Engineer: The target is an acyl-CoA thioesterase from a Planctomycetota bacterium, with this sequence: MGIPEGFRTHVGVHRLRVRYADTDQMGVAYHGAYIPWIEEGRTEWMREQGRSYRSMEEEGLALAVTSVEIQYHVSARYDDWIEIETRLEKLGKASISLAYRLFRVDPEGKRGPLLASARTRLALLGPRGRPVRVEKEFFSSGN

The starting minibinder is: MDDDKTAELEMRLKDKKTGAELSLRMKMNKDSDEDNAPKTAVAKGPIDSELLRAWNRLFSKAKKYLREELES

The predicted pose of the binder on its target:
Amino acid sequence: MGIPEGFRTHVGVHRLRVRYADTDQMGVAYHGAYIPWIEEGRTEWMREQGRSYRSMEEEGLALAVTSVEIQYHVSARYDDWIEIETRLEKLGKASISLAYRLFRVDPEGKRGPLLASARTRLALLGPRGRPVRVEKEFFSSGN
Amino acid sequence: MDDDKTAELEMRLKDKKTGAELSLRMKMNKDSDEDNAPKTAVAKGPIDSELLRAWNRLFSKAKKYLREELES
Repeated sequence: MGIPEGFRTHVGVHRLRVRYADTDQMGVAYHGAYIPWIEEGRTEWMREQGRSYRSMEEEGLALAVTSVEIQYHVSARYDDWIEIETRLEKLGKASISLAYRLFRVDPEGKRGPLLASARTRLALLGPRGRPVRVEKEFFSSGN
Repeated sequence: MDDDKTAELEMRLKDKKTGAELSLRMKMNKDSDEDNAPKTAVAKGPIDSELLRAWNRLFSKAKKYLREELES
């Protein structure tokens, strides 16, 4: 049993705008705001590969974040456009590790500086909240 | 202040109820732009709204502490 070839190499690209609610009075993004941002990137990365969170929920599966690491380089600010790269870093028996890079982009989509990089580890959970095998459950056809 | 003094801070918070752990590492010098200073944070365990609020508070405290140490 193994993972599909395209799964290991796919790089998801997602764009979002930094909202007022994400920032302090000086317009600088809260450090914790990056966590919902990378969640958006992860969600779209899954969807681009035919695996939506909705479909997982319908099968009684869930991804639970068990760790997050963020390295901050350049602050994001209100109304910035951000582009988030998401890719598979490591696949465990019952876990998935993803890596993210966040860039500021101009309105035309030209990539600017690296704002932050991040990593998450997620546990794949079954209907009773117990870990289940990624190779068997995550890559199944749902048939 | 009379030099290129640097300071580094590590902070760790553990939520005893959930077992979640948050750690932060931040380094600054006198001329650092706070927004571009090297910073790392790691959370392990359940990531809920309480942890996210602690995340923001820890960074805010770290910046304030380091600024005061560097400007003393």

Analyst: Every structure and outcome here is a computed prediction, untested by experiment.

Engineer: What does Lys44His/Leu51Ile do to the starting binder?

Analyst: The calculation rates it about the same, so the start remains the running best. On the binder's third strand, Lys44 only grazes target Thr66 and Ser67, while histidine rests against Ser67. Binder position 51, in the helix, makes no lasting target contact as either leucine or isoleucine. The small gain in packing brings no evident benefit.

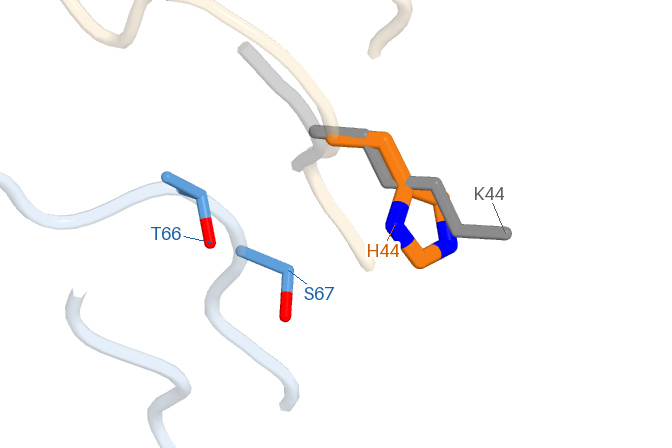
Lys44His near target Thr66 and Ser67, with the old side chain gray, the new one orange and target residues blue. The close-ups each come from a single predicted structure, whose polar contacts are dashed; the text counts only contacts that most of the models share.

Engineer: How about Ala37Met/Lys39Glu?

Analyst: Predicted binding is essentially unchanged, and neither swap is kept. Binder loop residue 37 just brushes target Tyr72 either way. On the strand, Glu39 retains lysine's packing against target His31 and Tyr72 and its backbone hydrogen bond to Tyr72, and adds a hydrogen bond to His31. Meanwhile, binder Glu34 takes over from Asp35 in bonding to target Ser75, and Asp35 loses its salt bridge to target Arg77. The loop seems able to rearrange at little net cost.

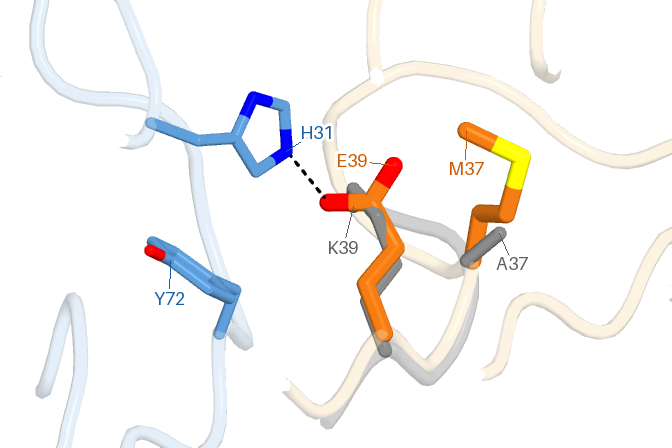
Lys39Glu and Ala37Met with target His31 and Tyr72.

Engineer: And Lys39Tyr/Trp55Ile?

Analyst: That mutant is a poorer predicted binder. Tyr39 preserves lysine's contacts, but the helix gives up a lot. Binder Trp55 lies against target His31, Gly32, Ile35, Val68 and Ile70 and hydrogen-bonds to Tyr72, whereas isoleucine reaches only His31 and Gly32. Losing the broad indole ring and its hydrogen-bond donor is the likely cost, although the binder's loop also shifts from Asp35 to Glu34 again.

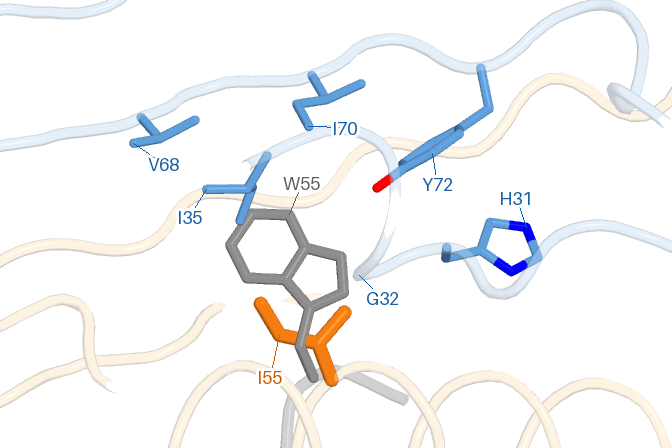
Trp55Ile with target His31, Gly32, Ile35, Val68, Ile70 and Tyr72.

Engineer: What happens with Asp35Glu/Ala43Ile?

Analyst: The calculation strongly disfavors it. The longer Glu35 keeps the salt bridge to target Arg77 and touches Val28, but loses the backbone-to-backbone bond with Ser75. On the binder's strand, Ile43 keeps alanine's backbone bond to target Val68 without adding packing, and binder Trp55 loses touch with target Gly32. These modest changes don't readily explain so large a drop.

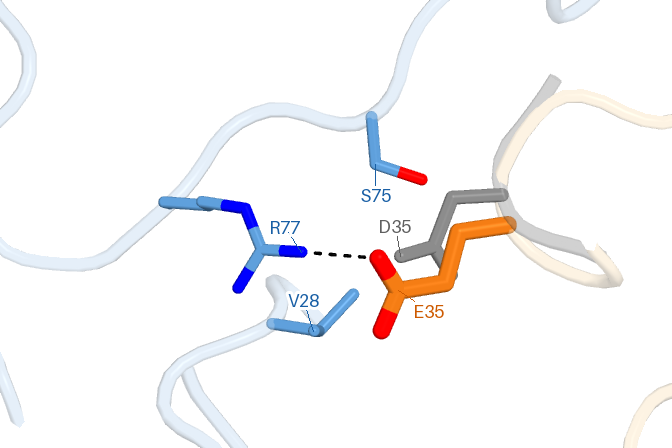
Asp35Glu with target Val28, Ser75 and Arg77.

Engineer: Where does Ala41Val/Lys44Asn land?

Analyst: It is a far poorer predicted binder, with no reliable placement on the target. In the running best, binder Ala41 forms a backbone hydrogen bond with target Ile70, part of the pairing between the two proteins' strands, while Lys44 is peripheral. A branched valine might crowd that pairing, though I can't separate its effect from that of Asn44.

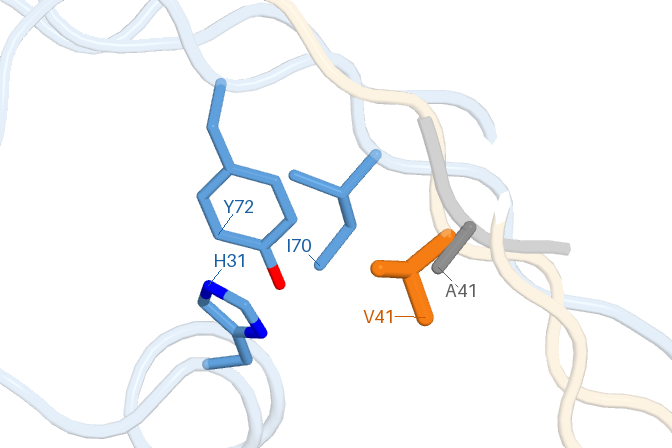
Ala41Val with target His31, Ile70 and Tyr72.

Engineer: What about Glu34Phe/Leu52Ile?

Analyst: This one is heavily disfavored by the calculation, which finds no convincing bound arrangement. In the starting binder, loop residue Glu34 has no persistent target contact and helix residue Leu52 packs against target Ile35. One swap replaces a charge with an aromatic ring, and the other moves a branch closer to the helix backbone. The old contacts don't reveal which matters.

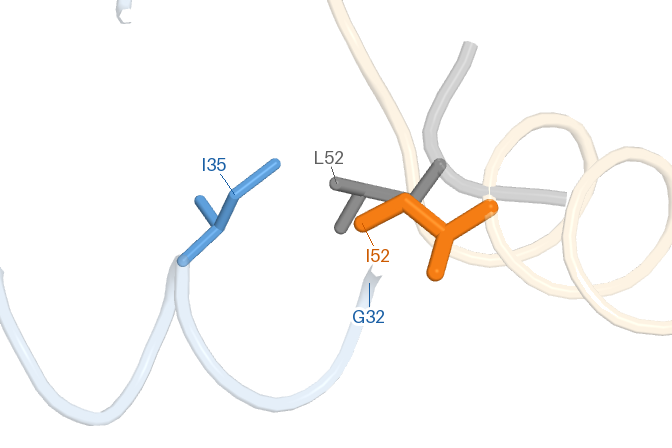
Leu52Ile with target Gly32 and Ile35.

Engineer: How does Lys39Arg/Ala41Leu fare?

Analyst: It is a much poorer predicted binder, despite new contacts. Arg39 adds a hydrogen bond to target His31, and Leu41 keeps its backbone bond while packing against target Ile70 and Tyr72. Elsewhere, binder Ile47 leaves target Val68, Leu52 leaves target Ile35, and Trp55 leaves target His31. My inference is that extra bulk on the strand displaces the neighboring loop and helix.

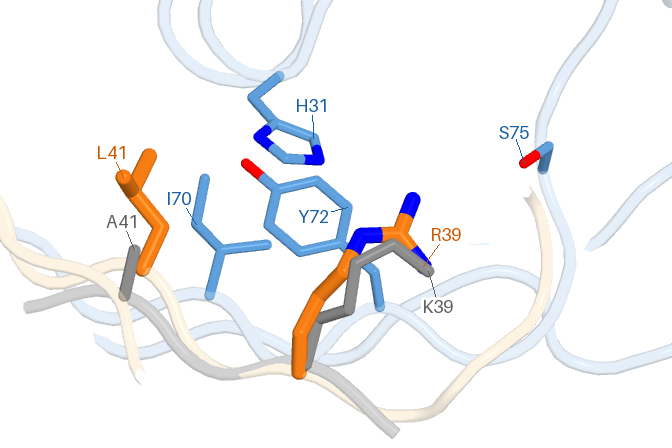
Lys39Arg and Ala41Leu with target His31, Ile70, Tyr72 and Ser75.

Engineer: And Lys39Leu/Ala41Tyr, at the same positions?

Analyst: The calculation disfavors it sharply and cannot settle on a bound pose. Both original residues make backbone bonds to the target's strand, at Tyr72 and Ile70 respectively. Binder position 39 has accepted glutamate without a net penalty, so I suspect the large ring at 41, in keeping with the valine and leucine mutants.

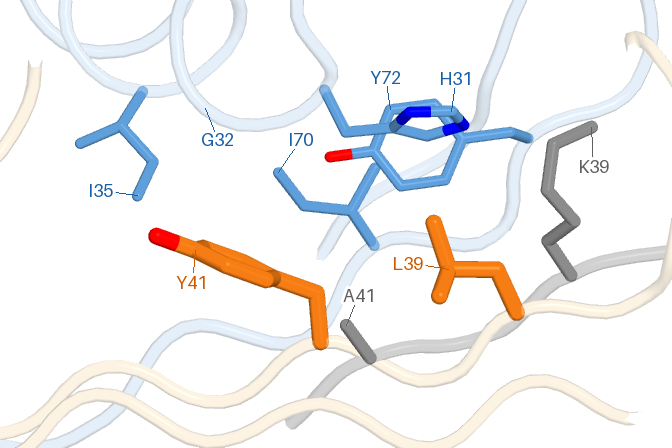
Lys39Leu and Ala41Tyr with target His31, Gly32, Ile35, Ile70 and Tyr72.

Engineer: What comes of Pro38Lys/Thr40Ser?

Analyst: This mutant is favored by the calculation and becomes the running best. On the binder's strand, Pro38 grazes target Tyr72, while lysine makes no lasting contact. Thr40 only skims target Glu69, Ile70 and Gln71, whereas serine settles against Gln71. Binder Lys39 gains a hydrogen bond to target His31, and Asp35 loses a backbone bond to target Ser75. Removing proline's constraint may help the strand sit better, but either swap could be responsible.

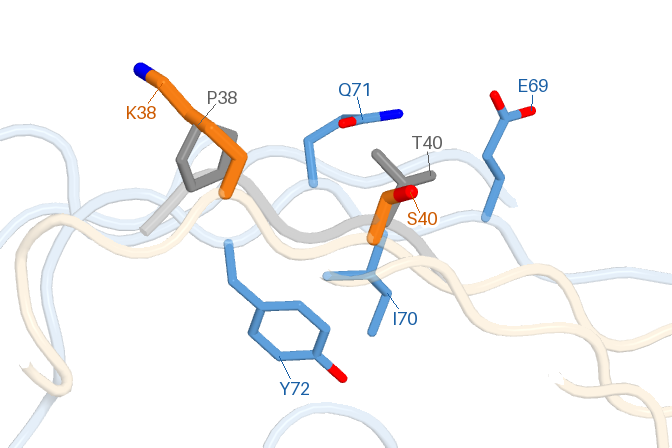
Thr40Ser and Pro38Lys with target Glu69, Ile70, Gln71 and Tyr72.

Engineer: With those carried forward, what does Ser40Met/Phe59Thr do?

Analyst: It makes a far poorer predicted binder. Met40 extends serine's packing to target Glu69 as well as Gln71. In the helix, however, Phe59 lies against target His31 and Tyr72, and the small, polar threonine hardly reaches His31. Binder Ile47 and Leu52 also lose their hydrophobic contacts, and Asp35 its salt bridge. Removing the aromatic ring plausibly unseats the helix, though methionine may contribute.

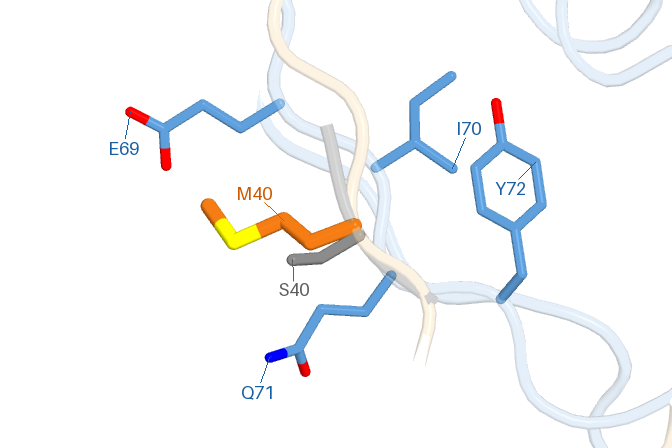
Ser40Met with target Glu69, Ile70, Gln71 and Tyr72.

Engineer: How about Asp35Ser/Gly45His?

Analyst: It is strongly disfavored by the calculation, with no trustworthy pose. In the running best, binder Asp35 hydrogen-bonds to target Ser75 and pairs with Arg77, and serine lacks its charge. Binder Gly45, in the loop just past the strand, makes a backbone bond to target Thr66. Glycine allows backbone angles that histidine resists, so either end of the paired strand could be disturbed.

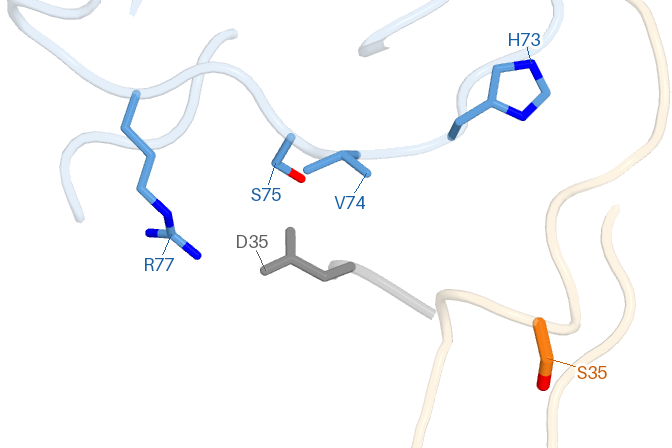
Asp35Ser, laid onto the running best's pose, with target His73, Val74, Ser75 and Arg77.

Engineer: And Asp35Glu/Ala41Asn?

Analyst: That is a much poorer predicted binder, again without a dependable placement. Glutamate keeps the charge that faces target Arg77 but lengthens the side chain that bonds to Ser75. Asparagine puts a larger, polar group beside hydrophobic target Ile70. Both binder positions have featured in other steep declines, so neither swap can be singled out.

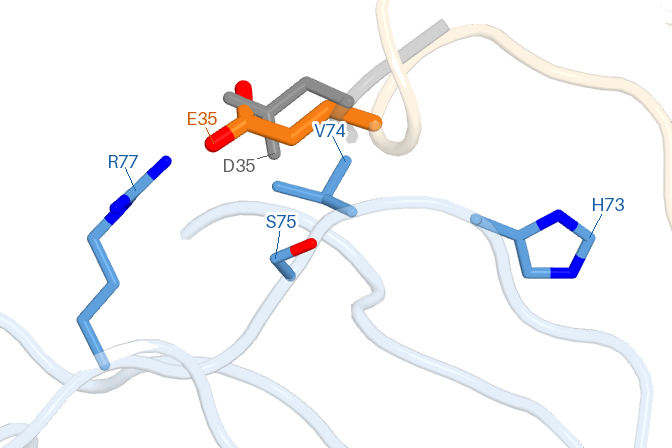
Asp35Glu, overlaid on the running best's pose, with target His73, Val74, Ser75 and Arg77.

Engineer: What is the result for Glu34Asp/Ala62Leu?

Analyst: The calculation disfavors it by a wide margin and yields no credible complex. Binder Glu34 packs against target Val28 in the running best, and the shorter aspartate might not reach. Binder Ala62 has no regular target contact, so any harm from leucine could be indirect, through the packing of the binder's own helix.

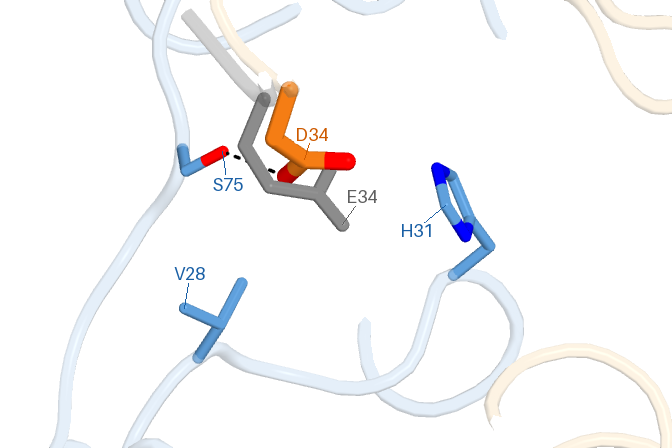
Glu34Asp with target Val28, His31 and Ser75.

Engineer: What about Val42Ile/Leu52Ile?

Analyst: This is a better predicted binder, and it becomes the running best. On the strand, Ile42 packs against target Glu69 as valine does. In the helix, Ile52 retains leucine's contact with target Ile35 and adds Gly32. Binder Ile47 also gains target Val65, while Asp35 loses its salt bridge to target Arg77. Snugger hydrophobic packing may explain the gain, though neither swap is isolated. Leu52Ile also appeared in the disfavored Glu34Phe mutant, which suggests that phenylalanine or the earlier background was the trouble there.

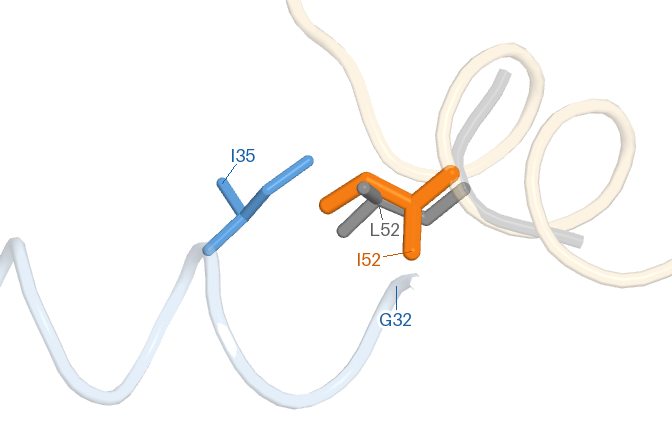
Leu52Ile with target Gly32 and Ile35.

Engineer: Building on that design, how does Ile47Val/Arg67Leu do?

Analyst: It is heavily disfavored by the calculation. Binder Ile47 reaches from its loop to target Val65 and Val68, and valine, a carbon shorter, holds neither. Binder helix position 67 makes no sustained target contact before or after. Binder Trp55 also loses its packing against target Ile35 and Ile70 and its hydrogen bond to Tyr72. Ile47 may therefore help seat the helix, although an indirect effect of Leu67 is possible.

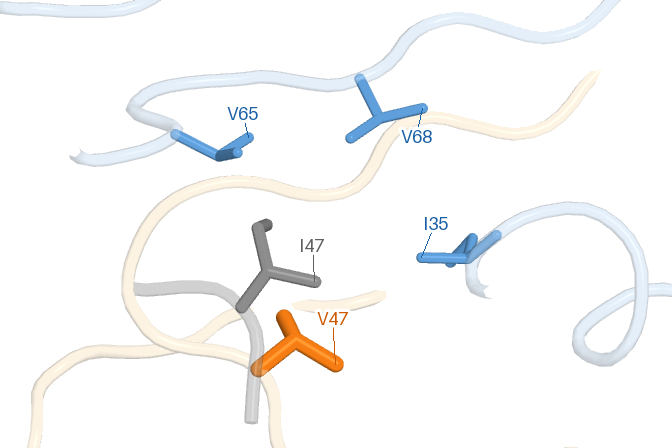
Ile47Val with target Ile35, Val65 and Val68.

Engineer: And Glu34His/Gly45Thr?

Analyst: The mutant is a far poorer predicted binder, and its position on the target is unresolved. In the running best, binder Glu34 touches target Val28 and bonds through its backbone to Ser75, while Gly45 bonds to target Thr66. Histidine removes a negative charge, and branched threonine restricts the backbone. Either could disrupt these loop contacts.

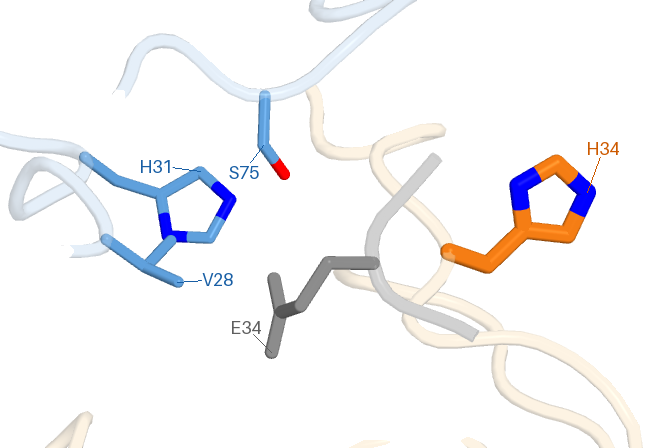
Glu34His with target Val28, His31 and Ser75.

Engineer: What does Met1Asn/Lys14Arg change?

Analyst: Predicted binding stays about level, so the running best stands. Neither the binder's N-terminal residue nor position 14, on its first strand, maintains a target contact before or after. Binder Glu34 loses its contacts with target Val28 and Ser75 without evident cost, so those contacts alone probably don't explain the declines in mutants at that position.

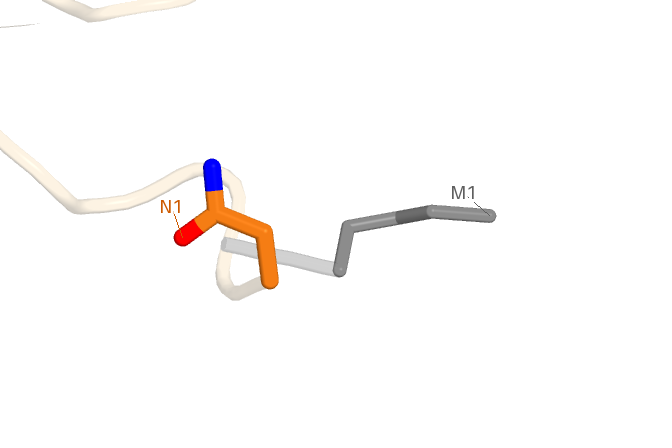
Met1Asn, with the old binder laid onto the new pose and no target residue near enough to draw.

Engineer: Which design is best overall?

Analyst: The one carrying Pro38Lys/Thr40Ser/Val42Ile/Leu52Ile. It is a better predicted binder than the start, with a confidently modelled interface: MDDDKTAELEMRLKDKKTGAELSLRMKMNKDSDEDNAKKSAIAKGPIDSELIRAWNRLFSKAKKYLREELES

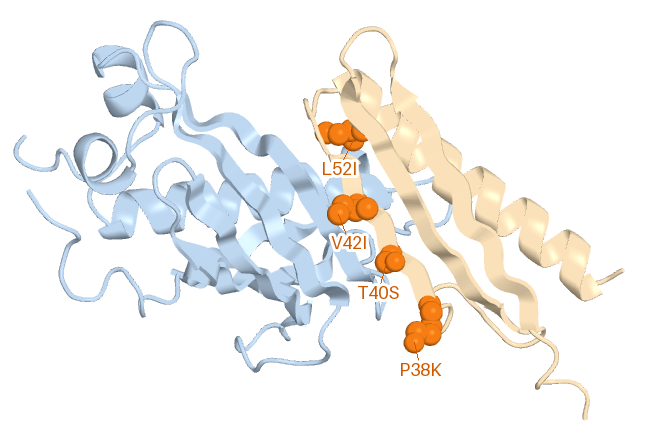
The final complex, with the target pale blue, the binder pale orange and side chains that differ from the start as orange spheres.

Engineer: What does this target want from a binder?

Analyst: The predictions favor a strand paired with the target's own, with binder Lys39, Ala41, Ala43 and the following Gly45 making backbone bonds to target Tyr72, Ile70, Val68 and Thr66. They favor small residues at 41, 43 and 45, with Ser40 against target Gln71 and Ile42 against target Glu69. Position 39 appears more flexible about charge.

Beside that strand, they favor hydrophobic cover: binder Ile47 on target Val65 and Val68, Ile52 on target Gly32 and Ile35, and the aromatic Trp55 and Phe59 around target His31 and Tyr72. Binder Asn56 adds packing against target Tyr30 and a hydrogen bond to the Gly32 backbone. In the loop near target Val28 and Ser75, they favor keeping binder Glu34 and Asp35, though the salt bridge to target Arg77 appears dispensable.

The changes to avoid, on these predictions, are enlarging binder residues 41, 43 or 45, shrinking 47, 55 or 59, and replacing the acidic loop pair. Since the swaps all come in pairs, these are inferences, firmest where a pattern recurs, as it does at Ala41.